Target, a BON domain-containing protein from Geodermatophilus obscurus: MSEMSTDRSPELGQYEIRLEGRLHSRWAAWFDGMSLTNESDGTTVLSGPVVDQAALHGLLQKVRDAGLPLISVAQVDPPRPMCPAPSLADPSTHTGRST

Starting antibody Fv, heavy chain (HC) and light chain (LC): VH: DVQLQESGPSLVKPSQTLSLTCSVTGDSISSNDWSWIRKFPGNRLEYMGYVLIIGIKGYNPSLKSRISITRDTSKNQYYLDLNSVTTEDTATYYCANDNLEYWGQGTLVTVSA VL: DIVLTQSPATLSVTPGNSVSLSCRASQSSNGDLHWYQQKSHESPRLLIKANSIRASGIPSRFSGSGSGTDFTLSINSVETEDFGMYFCQQEDPDADTFGGGTKLEIK

Here is the predicted structure of the unmutated complex.
């Protein structure tokens, strides 16, 4: 779940949404820049970043309106940082949660 | 079975608006995407435009300023309006579903003075 | 715009022989390519969808192949019922395009 804080914007979640059936490529613009791919197995895959839960639910509403059965929604593992940066603080310093 | 049937005038004068109706049976107009295609003399096909299930429309850029596609779910029909026609708009006009699997029989529209 | 060039424009064939019809796109597209047959006084009939998938009810003598910019419709052992016009169609987000067609006629 994404918070309203801007420090989570660069950690965009990558999603794959799979639909039964094929969509014409013109539908790609309806999904706000998600990549639309028709697979050889007869399914359509939408893939791309989703910034927060509200955006995910909005995307799923658009998927419903396209009229194909939804097969799956999966979050793809985000890439890990190339180097572990030294933590400037434990979670209590920047998040303010437990402290 | 899905069936599509074009209807409208067979003769239109230059500068007028060509208006055609596609009547659909065997499927709800609101449950699918729908298209208009035309075939010119000499067997050249042109994709004219579409209306998606969600109501969004798209038009061939060569026709964009002159074409309008609308639908009426209560009559289970969708429509083509092509403004300011010339003799070069003489063609057989087809309605079809979006994946072009089901086509109407086509209607010849002649544009002449 | 994607321009589809079909060749040959006319193809004469003796029934029983096999033929290949060419469709070449001016540039690659992410969309699918489809093939249609149109006989005299009939509406177009979908033959092949998504480059190579036969539509329902289409005989196995029809097959599609190709990718990128070069696509082929093959008809094995042409039958007299096969003559007519053949069109390719490229999906395009702005406007789908059709090729100019190949007329298949019996020699």
């Amino acid at each position: 779940m994404s918070e309203m804080s801007t420090d989570r914007s660069p950690e965009l979640g990558q999603y794959e949404i799979r639909l039964e059936g094929r969509l014409h490529s013109r539908w790609a613009a309806w999904f706000d820049g998600m990549s639309l791919t028709n697979e050889s197995d007869g399914t359509t895959v939408l893939s791309g970043p989703v910034v927060d839960q509200a955006a995910l639910h909005g995307l799923l509403q658009k998927v419903r309106d396209a009229g194909l059965p939804l097969i799956s929604v999966a979050q793809v593992d985000p890439p890990r940082p190339m180097c572990p940066a030294p933590s400037l603080a434990d979670p209590s310093t920047h998040t303010g949660r437990s402290t | 079975d899905v069936q599509l049937q074009e209807s409208g005038p067979s003769l239109v004068k230059p500068s007028q608006t060509l208006s055609l109706t596609c009547s659909v049976t065997g499927d709800s107009i609101s449950s699918n995407d729908w298209s208009w295609i035309r075939k010119f003399p000499g067997n050249r096909l042109e994709y004219m435009g579409y209306v998606l299930i969600i109501g969004i429309k798209g038009y061939n850029p060569s026709l964009k300023s002159r074409i309008s596609i609308t639908r009426d779910t209560s009559k289970n029909q969708y429509y083509l309006d092509l403004n300011s026609v010339t003799t070069e708009d003489t063609a057989t006009y087809y309605c079809a579903n979006d994946n072009l699997e089901y086509w109407g029989q086509g209607t010849l529209v002649t544009v002449s003075a | 715009d994607i321009v589809l060039t079909q060749s040959p424009a006319t193809l004469s064939v003796t029934p029983g022989n096999s033929v290949s019809l060419s469709c070449r796109a001016s540039q690659s597209s992410n969309g699918d390519l489809h093939w249609y047959q149109q006989k005299s006084h009939e509406s177009p009939r979908l033959l092949i969808k998504a480059n190579s998938i036969r539509a329902s009810g289409i005989p196995s003598r029809f097959s599609g192949s190709g990718s990128g910019t070069d696509f082929t419709l093959s008809i094995n052992s042409v039958e007299t019922e096969d003559f007519g016009m053949y069109f390719c169609q490229q999906e395009d987000p702005d406007a789908d395009t059709f090729g100019g067609g190949t007329k298949l006629e019996i020699k």

The site on the target comprises loop residues Arg22 and His24, helical residues Ser25, Arg26, Trp27, Ala29, Trp30, Asp65 and Ala66, and a strand from Leu36 to Asn38. At the start, CDR-H2 covers the tryptophans, while acidic side chains from both antibody chains meet the arginines.

Antibody residues are numbered sequentially along each chain and marked HC or LC; unmarked residues are the target's. Every structure and change in binding here comes from computer prediction, with nothing measured in a laboratory. Each variant is built on and compared with the parent sequence, the best design so far.

## Variant 1: leucine in CDR-H3

Q: HC Asp98 forms a salt bridge with the target's Arg26. What does HC p.Asp98Leu do?

A: The variant is expected to be a weaker binder, so the parent sequence stays. The leucine lies against His24, the salt bridge is gone, and HC Tyr47 loses its hydrogen bond to Arg26. New bonds to Arg22 from HC Asn99 and LC His34 apparently cannot compensate in this setting.

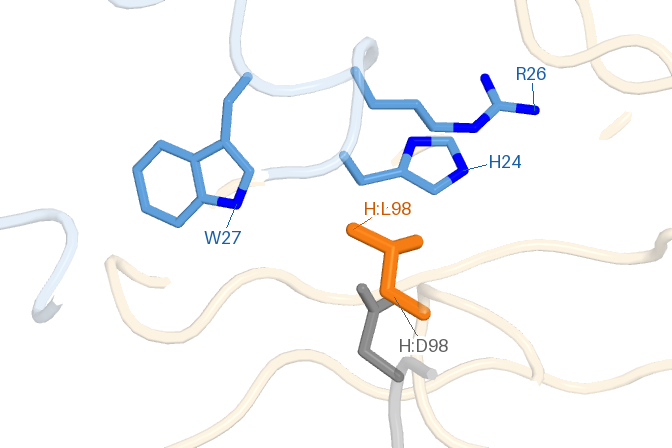
HC p.Asp98Leu is shown near target His24, Arg26 and Trp27, with the old side chain gray, the new one orange and target residues blue. In every panel, a dashed line is a polar contact in that particular model; only those that persist from model to model count as bonds in the text.

## Variant 2: swaps in four loops

Q: HC Asp33 grazes Trp27, HC Ile56 rests on Trp30, LC Gly31 skims Ser25, and LC Pro93 packs against that serine. How does HC p.Asp33Phe/p.Ile56Arg with LC p.Gly31Arg/p.Pro93Asn fare?

A: Weaker binding is expected, and the swaps are dropped. HC Phe33 meets Arg26 and Trp27 and LC Asn93 makes a backbone hydrogen bond to Arg26, but both new arginines hardly reach the target. The antibody shifts, pulling HC Ile53 and HC Ile54 off Trp27. Losing that hydrophobic cover may be the cost, though no single swap can be blamed.

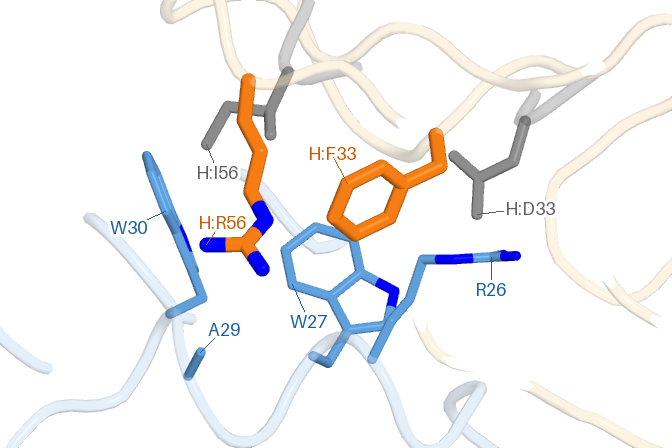
HC p.Asp33Phe/p.Ile56Arg is shown with target Arg26, Trp27, Ala29 and Trp30.

## Variant 3: glycine in CDR-L3

Q: LC Asp92 only brushes His24 and Ser25. What follows from LC p.Asp92Gly?

A: This one is expected to be a stronger binder and becomes the parent sequence. LC Gly92 makes a backbone hydrogen bond to Arg26, HC Asp33 settles against Trp27, and HC Asn99 bonds to Arg22. Glycine allows backbone angles that other residues resist, which probably helps the loop fit the start of the helix.

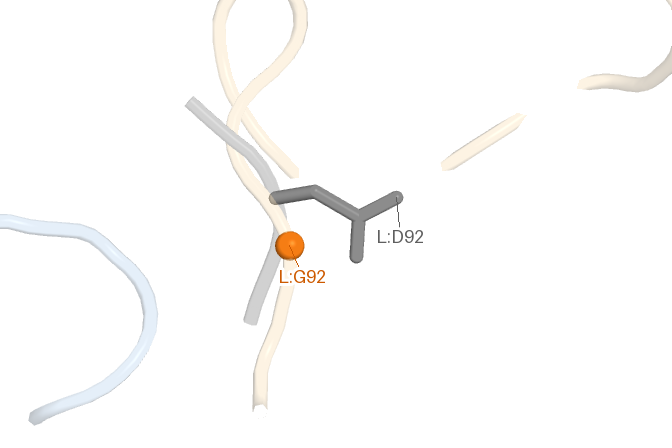
LC p.Asp92Gly is shown, with no target residue near enough to be drawn.

## Variant 4: HC position 98 again

Q: With LC Gly92 in place, HC Asp98 still pairs with Arg26. What does HC p.Asp98Leu do now?

A: The result is expected to be a much weaker binder and is discarded. Leucine again trades the salt bridge for contact with His24, while LC Pro93 loses a backbone bond to Arg26 and LC Asp96 leaves His24. In these surroundings, the leucine seems to offer too little in exchange.

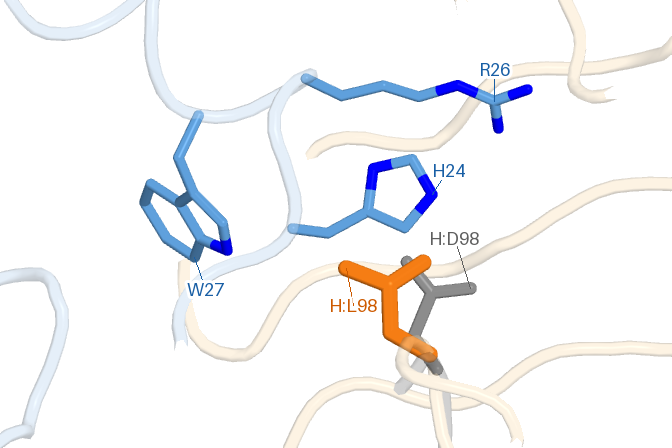
HC p.Asp98Leu is shown beside target His24, Arg26 and Trp27.

## Variant 5: CDR-H2, CDR-H3 and CDR-L3

Q: HC Tyr50 lies against Arg26 and HC Leu52 against Trp27. HC Asn99 hydrogen-bonds to Arg22 and the His24 backbone, and the LC Gly92 backbone bonds to Arg26. What about HC p.Tyr50Ile/p.Leu52Ile/p.Asn99Tyr with LC p.Gly92Asn?

A: Binding is expected to be far weaker, so nothing carries forward. The isoleucines keep the old partners, and HC Tyr99 bonds to the backbone of Leu23 and His24. However, LC Asn92 lacks the glycine's bond, and both HC position 99 and LC Glu91 let go of Arg22. These polar losses plausibly contribute, but the swaps cannot be separated.

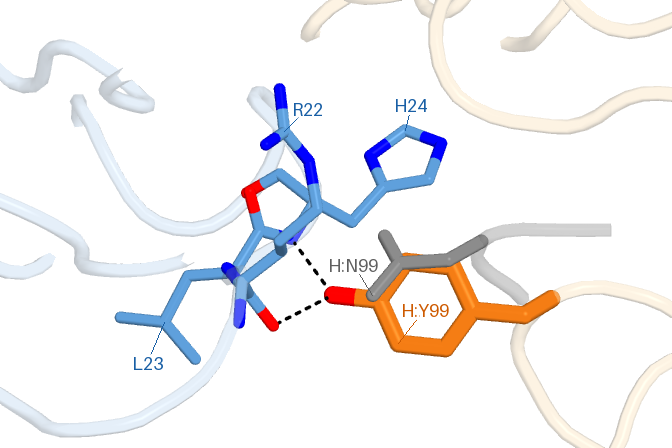
HC p.Asn99Tyr is shown with target Arg22, Leu23 and His24.

## Variant 6: methionine in CDR-H2

Q: HC Leu52 packs against Trp27. How does HC p.Leu52Met compare?

A: It is expected to be about as strong a binder, and the leucine stays. The longer, flexible methionine reaches Arg26 as well as Trp27, while HC Asn99 loses hold of Arg22. Gain and loss may roughly cancel.

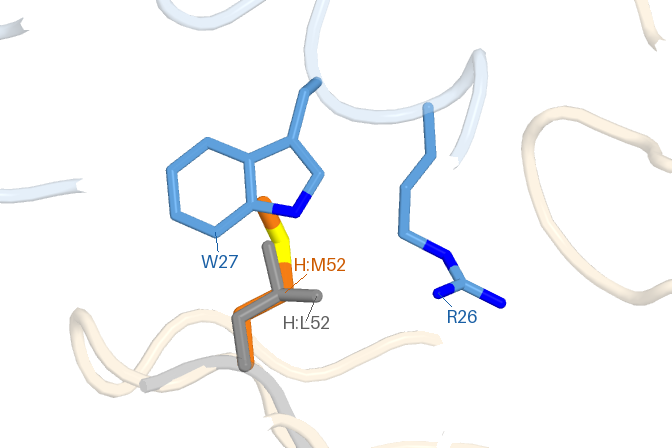
HC p.Leu52Met is shown beside target Arg26 and Trp27.

## Variant 7: three isoleucines and an aspartate

Q: HC Ile53 touches Trp27 and Ala66, HC Ile54 touches Trp27, Trp30 and Asp65, and HC Ile56 touches Trp30. HC Asp98 holds its salt bridge to Arg26. What comes of HC p.Ile53Lys/p.Ile54Thr/p.Ile56Phe/p.Asp98Leu?

A: The combination is expected to be a stronger binder, and all four swaps enter the parent sequence. HC Lys53 stays on Trp27, HC Thr54 keeps the isoleucine's partners, and HC Phe56 spans Ala29 and Trp30. HC Leu98 now lies against both His24 and Arg26. HC Tyr50 gains a bond to the Arg26 backbone, although those from HC Tyr47 to Arg26 and HC Asn99 to Arg22 disappear.

An aromatic ring suits a flat patch of alanine and tryptophan, and the reshaped loop may seat the helix so that packing can replace the salt bridge. No swap can claim the credit alone, and the leucine, unfavorable by itself, may simply be tolerated here.

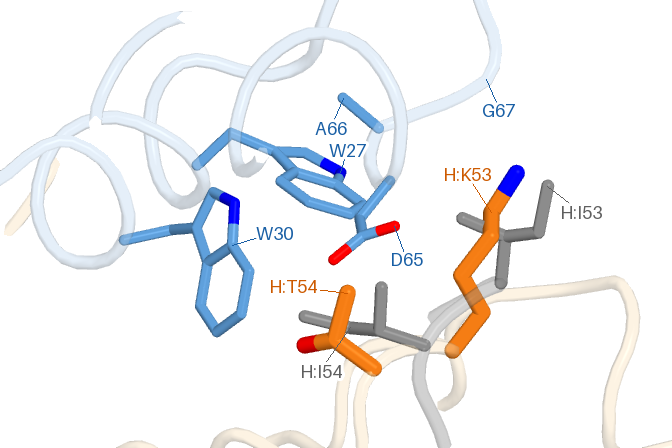
HC p.Ile53Lys/p.Ile54Thr is shown with target Trp27, Trp30, Asp65, Ala66 and Gly67.

## Variant 8: around the helix

Q: HC Asp33 hydrogen-bonds to Trp27, HC Phe56 covers Ala29 and Trp30, and HC Leu98 contacts His24 and Arg26. LC Pro93 lightly touches Ser25, Arg26 and Ala28. What is the effect of HC p.Asp33Met/p.Phe56Tyr/p.Leu98Lys with LC p.Pro93Phe?

A: A much weaker binder is expected, and the parent sequence stands. The complex cannot be placed reliably, so the new contacts are unknown. On chemical grounds, methionine is a poor substitute for a hydrogen-bonding carboxylate, and lysine brings positive charge close to Arg26.

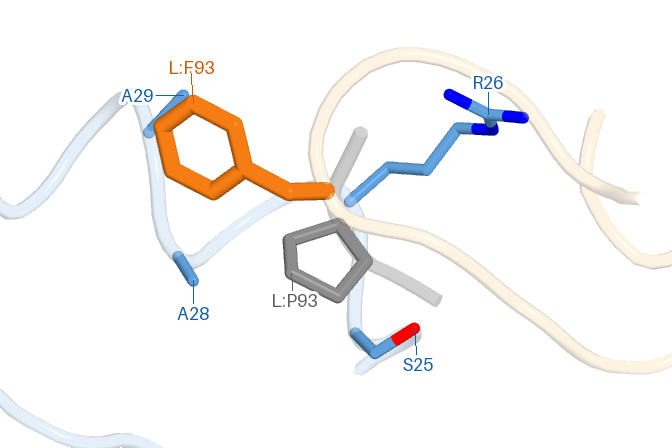
LC p.Pro93Phe is laid onto the parent's pose near target Ser25, Arg26, Ala28 and Ala29.

## Variant 9: arginine in CDR-H3

Q: HC Leu98 sits against His24 and Arg26. What happens with HC p.Leu98Arg alone?

A: This variant is expected to be a far weaker binder and is set aside. No dependable binding arrangement emerges. Here the loss traces to one swap, and a long, positive side chain probably crowds and repels Arg26.

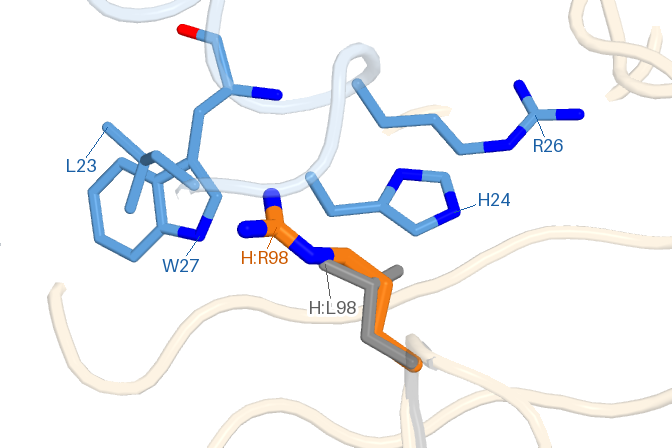
HC p.Leu98Arg is laid onto the parent's pose beside target Leu23, His24, Arg26 and Trp27.

## Variant 10: rings and charges

Q: HC Leu52 contacts Trp27, HC Phe56 contacts Ala29 and Trp30, and HC Leu98 contacts His24 and Arg26. LC Asp96 grazes Arg26. Where does HC p.Leu52Phe/p.Phe56Ile/p.Leu98Glu with LC p.Asp96Trp lead?

A: Expected binding falls sharply, and none of the swaps is kept. With no trustworthy model of the complex, contacts cannot explain why. Glutamate could in principle pair with Arg26, but it arrives with two bulky rings that may not fit, so this says little about glutamate itself.

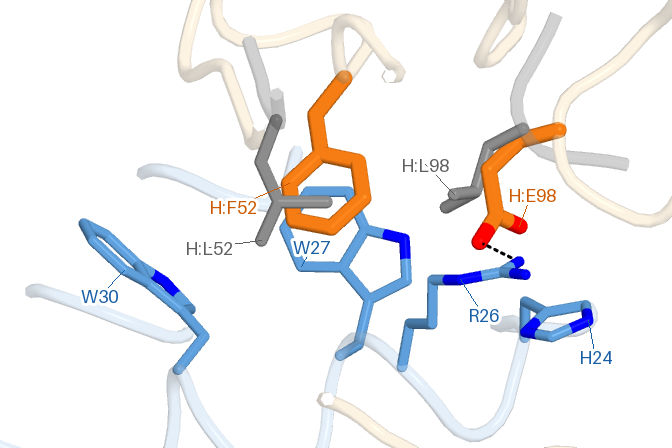
HC p.Leu52Phe/p.Leu98Glu is shown with target His24, Arg26, Trp27 and Trp30.

## Variant 11: mostly the light chain

Q: HC Phe56 covers Ala29 and Trp30, and LC Asp32 forms a salt bridge with Arg22. The LC Gly92 backbone now bonds to Ser25, and LC Ala95 skims Arg26. How does HC p.Phe56Arg with LC p.Asp32Ile/p.Gly92Thr/p.Ala95Asp do?

A: It is expected to be a much weaker binder, leaving the parent sequence unchanged. Its position on the target is uncertain. Possible causes include removing a charge partner for Arg22, restricting the CDR-L3 backbone with threonine, and putting a charge on the hydrophobic patch.

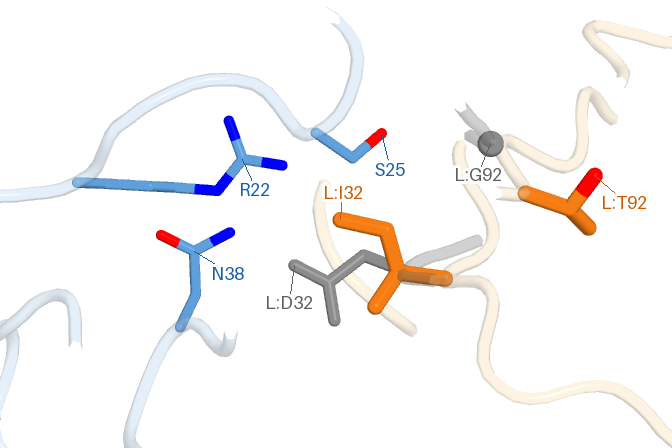
LC p.Asp32Ile/p.Gly92Thr is laid onto the parent's pose near target Arg22, Ser25 and Asn38.

## Variant 12: arginine in CDR-H2

Q: HC Tyr50 packs along Arg26 and hydrogen-bonds to its backbone. What does HC p.Tyr50Arg change?

A: Far weaker binding is expected, so the tyrosine remains. The arginine makes the same kinds of contact, so those alone do not explain the drop. A likely reason is that an aromatic ring is a favorable neighbor for Arg26, whereas another positive charge is not.

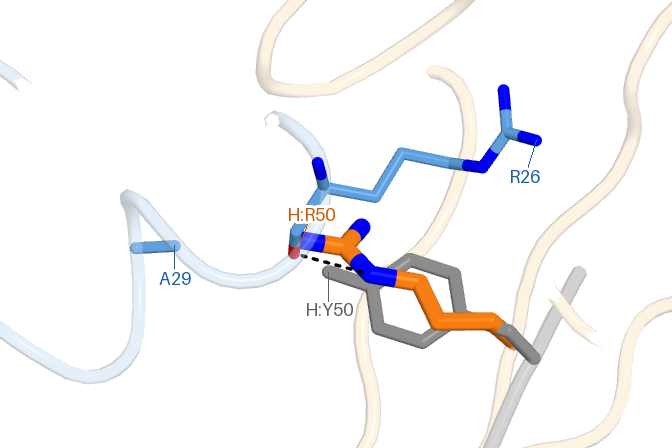
HC p.Tyr50Arg is shown next to target Arg26 and Ala29.

## Variant 13: changes in size and polarity

Q: HC Leu52 touches Trp27, HC Thr54 touches both tryptophans and Asp65, and HC Leu98 touches His24 and Arg26. LC Glu91 pairs with Arg22, rests on His24 and hydrogen-bonds to Ser25. What results from HC p.Leu52Phe/p.Thr54Ser/p.Leu98Gly with LC p.Glu91Met?

A: The variant is expected to be a much weaker binder and goes no further. The prediction settles on no convincing complex. Serine and glycine offer less surface for packing, and methionine cannot reproduce the glutamate's polar bonds; any of the four swaps might contribute.

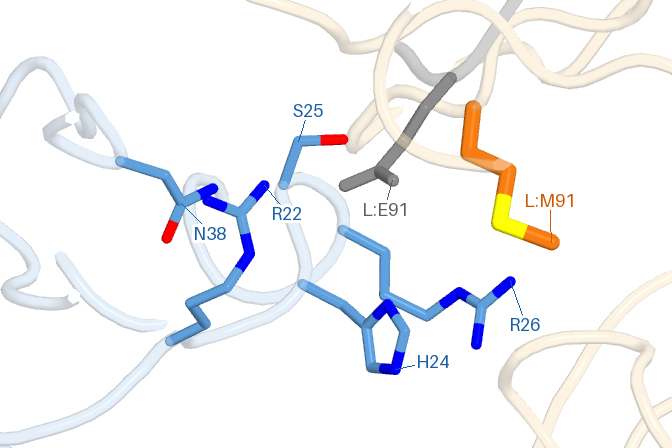
LC p.Glu91Met is shown with target Arg22, His24, Ser25, Arg26 and Asn38.

## Variant 14: tyrosine in CDR-H3

Q: HC Leu100 has no consistent contact with the target. What does HC p.Leu100Tyr do?

A: A stronger binder is expected, and the swap joins the parent sequence. The tyrosine only brushes His24, but LC Gly92 regains its backbone bond to Arg26 and LC Asp96 bonds to His24. The benefit therefore looks indirect, perhaps from the larger ring adjusting how the two chains close around the site.

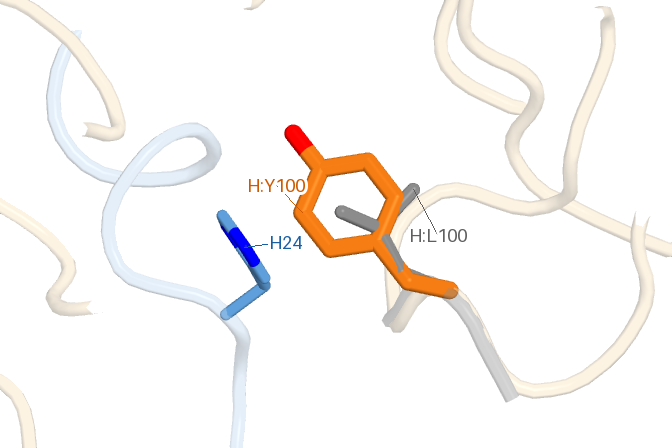
HC p.Leu100Tyr is shown near target His24.

## Variant 15: HC position 52 again

Q: HC Leu52 now packs against both Trp27 and Trp30. How does HC p.Leu52Met fare here?

A: This time it is expected to be a far weaker binder, and leucine is retained. Methionine again contacts Arg26 and Trp27 but misses Trp30, and LC Asp96 stops packing against Arg26. The earlier parent had no Trp30 contact to lose at this position, which may explain why the swap was neutral then.

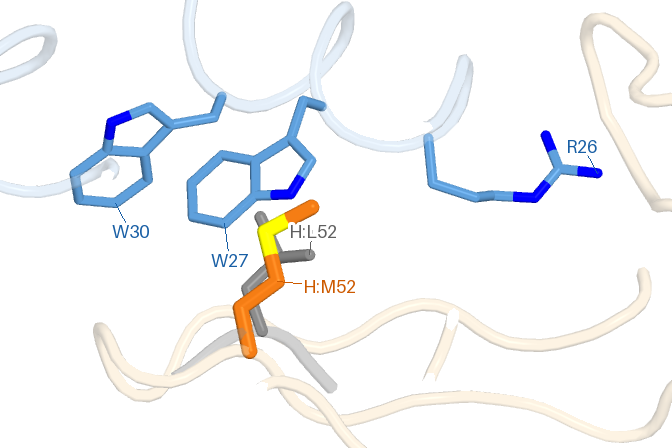
HC p.Leu52Met is shown with target Arg26, Trp27 and Trp30.

## Variant 16: threonine in CDR-L3

Q: LC Asp94 makes only glancing contact with Arg26. What follows from LC p.Asp94Thr?

A: Binding is expected to stay about the same, and the swap is not adopted. Threonine touches Arg26 just as lightly, suggesting that the charge at this peripheral position contributes little.

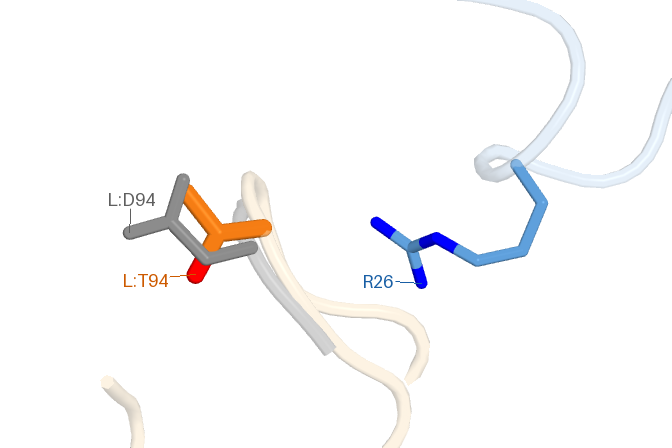
LC p.Asp94Thr is shown beside target Arg26.

## The resulting antibody

The best design is variant 14: VH: DVQLQESGPSLVKPSQTLSLTCSVTGDSISSNDWSWIRKFPGNRLEYMGYVLKTGFKGYNPSLKSRISITRDTSKNQYYLDLNSVTTEDTATYYCANLNYEYWGQGTLVTVSA VL: DIVLTQSPATLSVTPGNSVSLSCRASQSSNGDLHWYQQKSHESPRLLIKANSIRASGIPSRFSGSGSGTDFTLSINSVETEDFGMYFCQQEGPDADTFGGGTKLEIK

It carries HC p.Ile53Lys/p.Ile54Thr/p.Ile56Phe/p.Asp98Leu/p.Leu100Tyr and LC p.Asp92Gly. It is expected to be a far stronger binder than the starting antibody, and its interface is predicted with confidence.

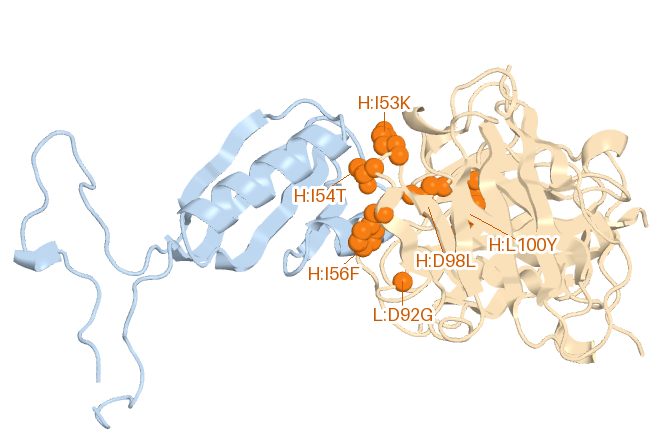
The final complex shows the target in pale blue, the antibody in pale orange and the side chains that differ from the start as orange spheres.

## What this target wants

The predictions favor surrounding Arg26 with an aromatic ring at HC Tyr50, an acid at LC Asp96, and backbone hydrogen bonds from LC Gly92 and LC Pro93. HC position 98 favors aspartate over leucine with the original CDR-H2, but accepts leucine alongside the reshaped loop. Tyrosine at HC position 100 appears to support this arrangement.

Over Trp27, Ala29 and Trp30, the favored design packs HC Leu52, Lys53, Thr54 and Phe56, with HC Asp33 hydrogen-bonding to Trp27. On the other side, it uses LC Asp32 to pair with Arg22, LC Glu91 to bond to Ser25, and LC Asn30 to reach Thr37.

The predictions argue against arginine at HC positions 50 and 98, both beside Arg26, and against methionine at HC position 52 once leucine reaches both tryptophans. Removing the acids at HC position 33 or LC positions 32 and 91 also looks risky, though that evidence comes only from combined swaps.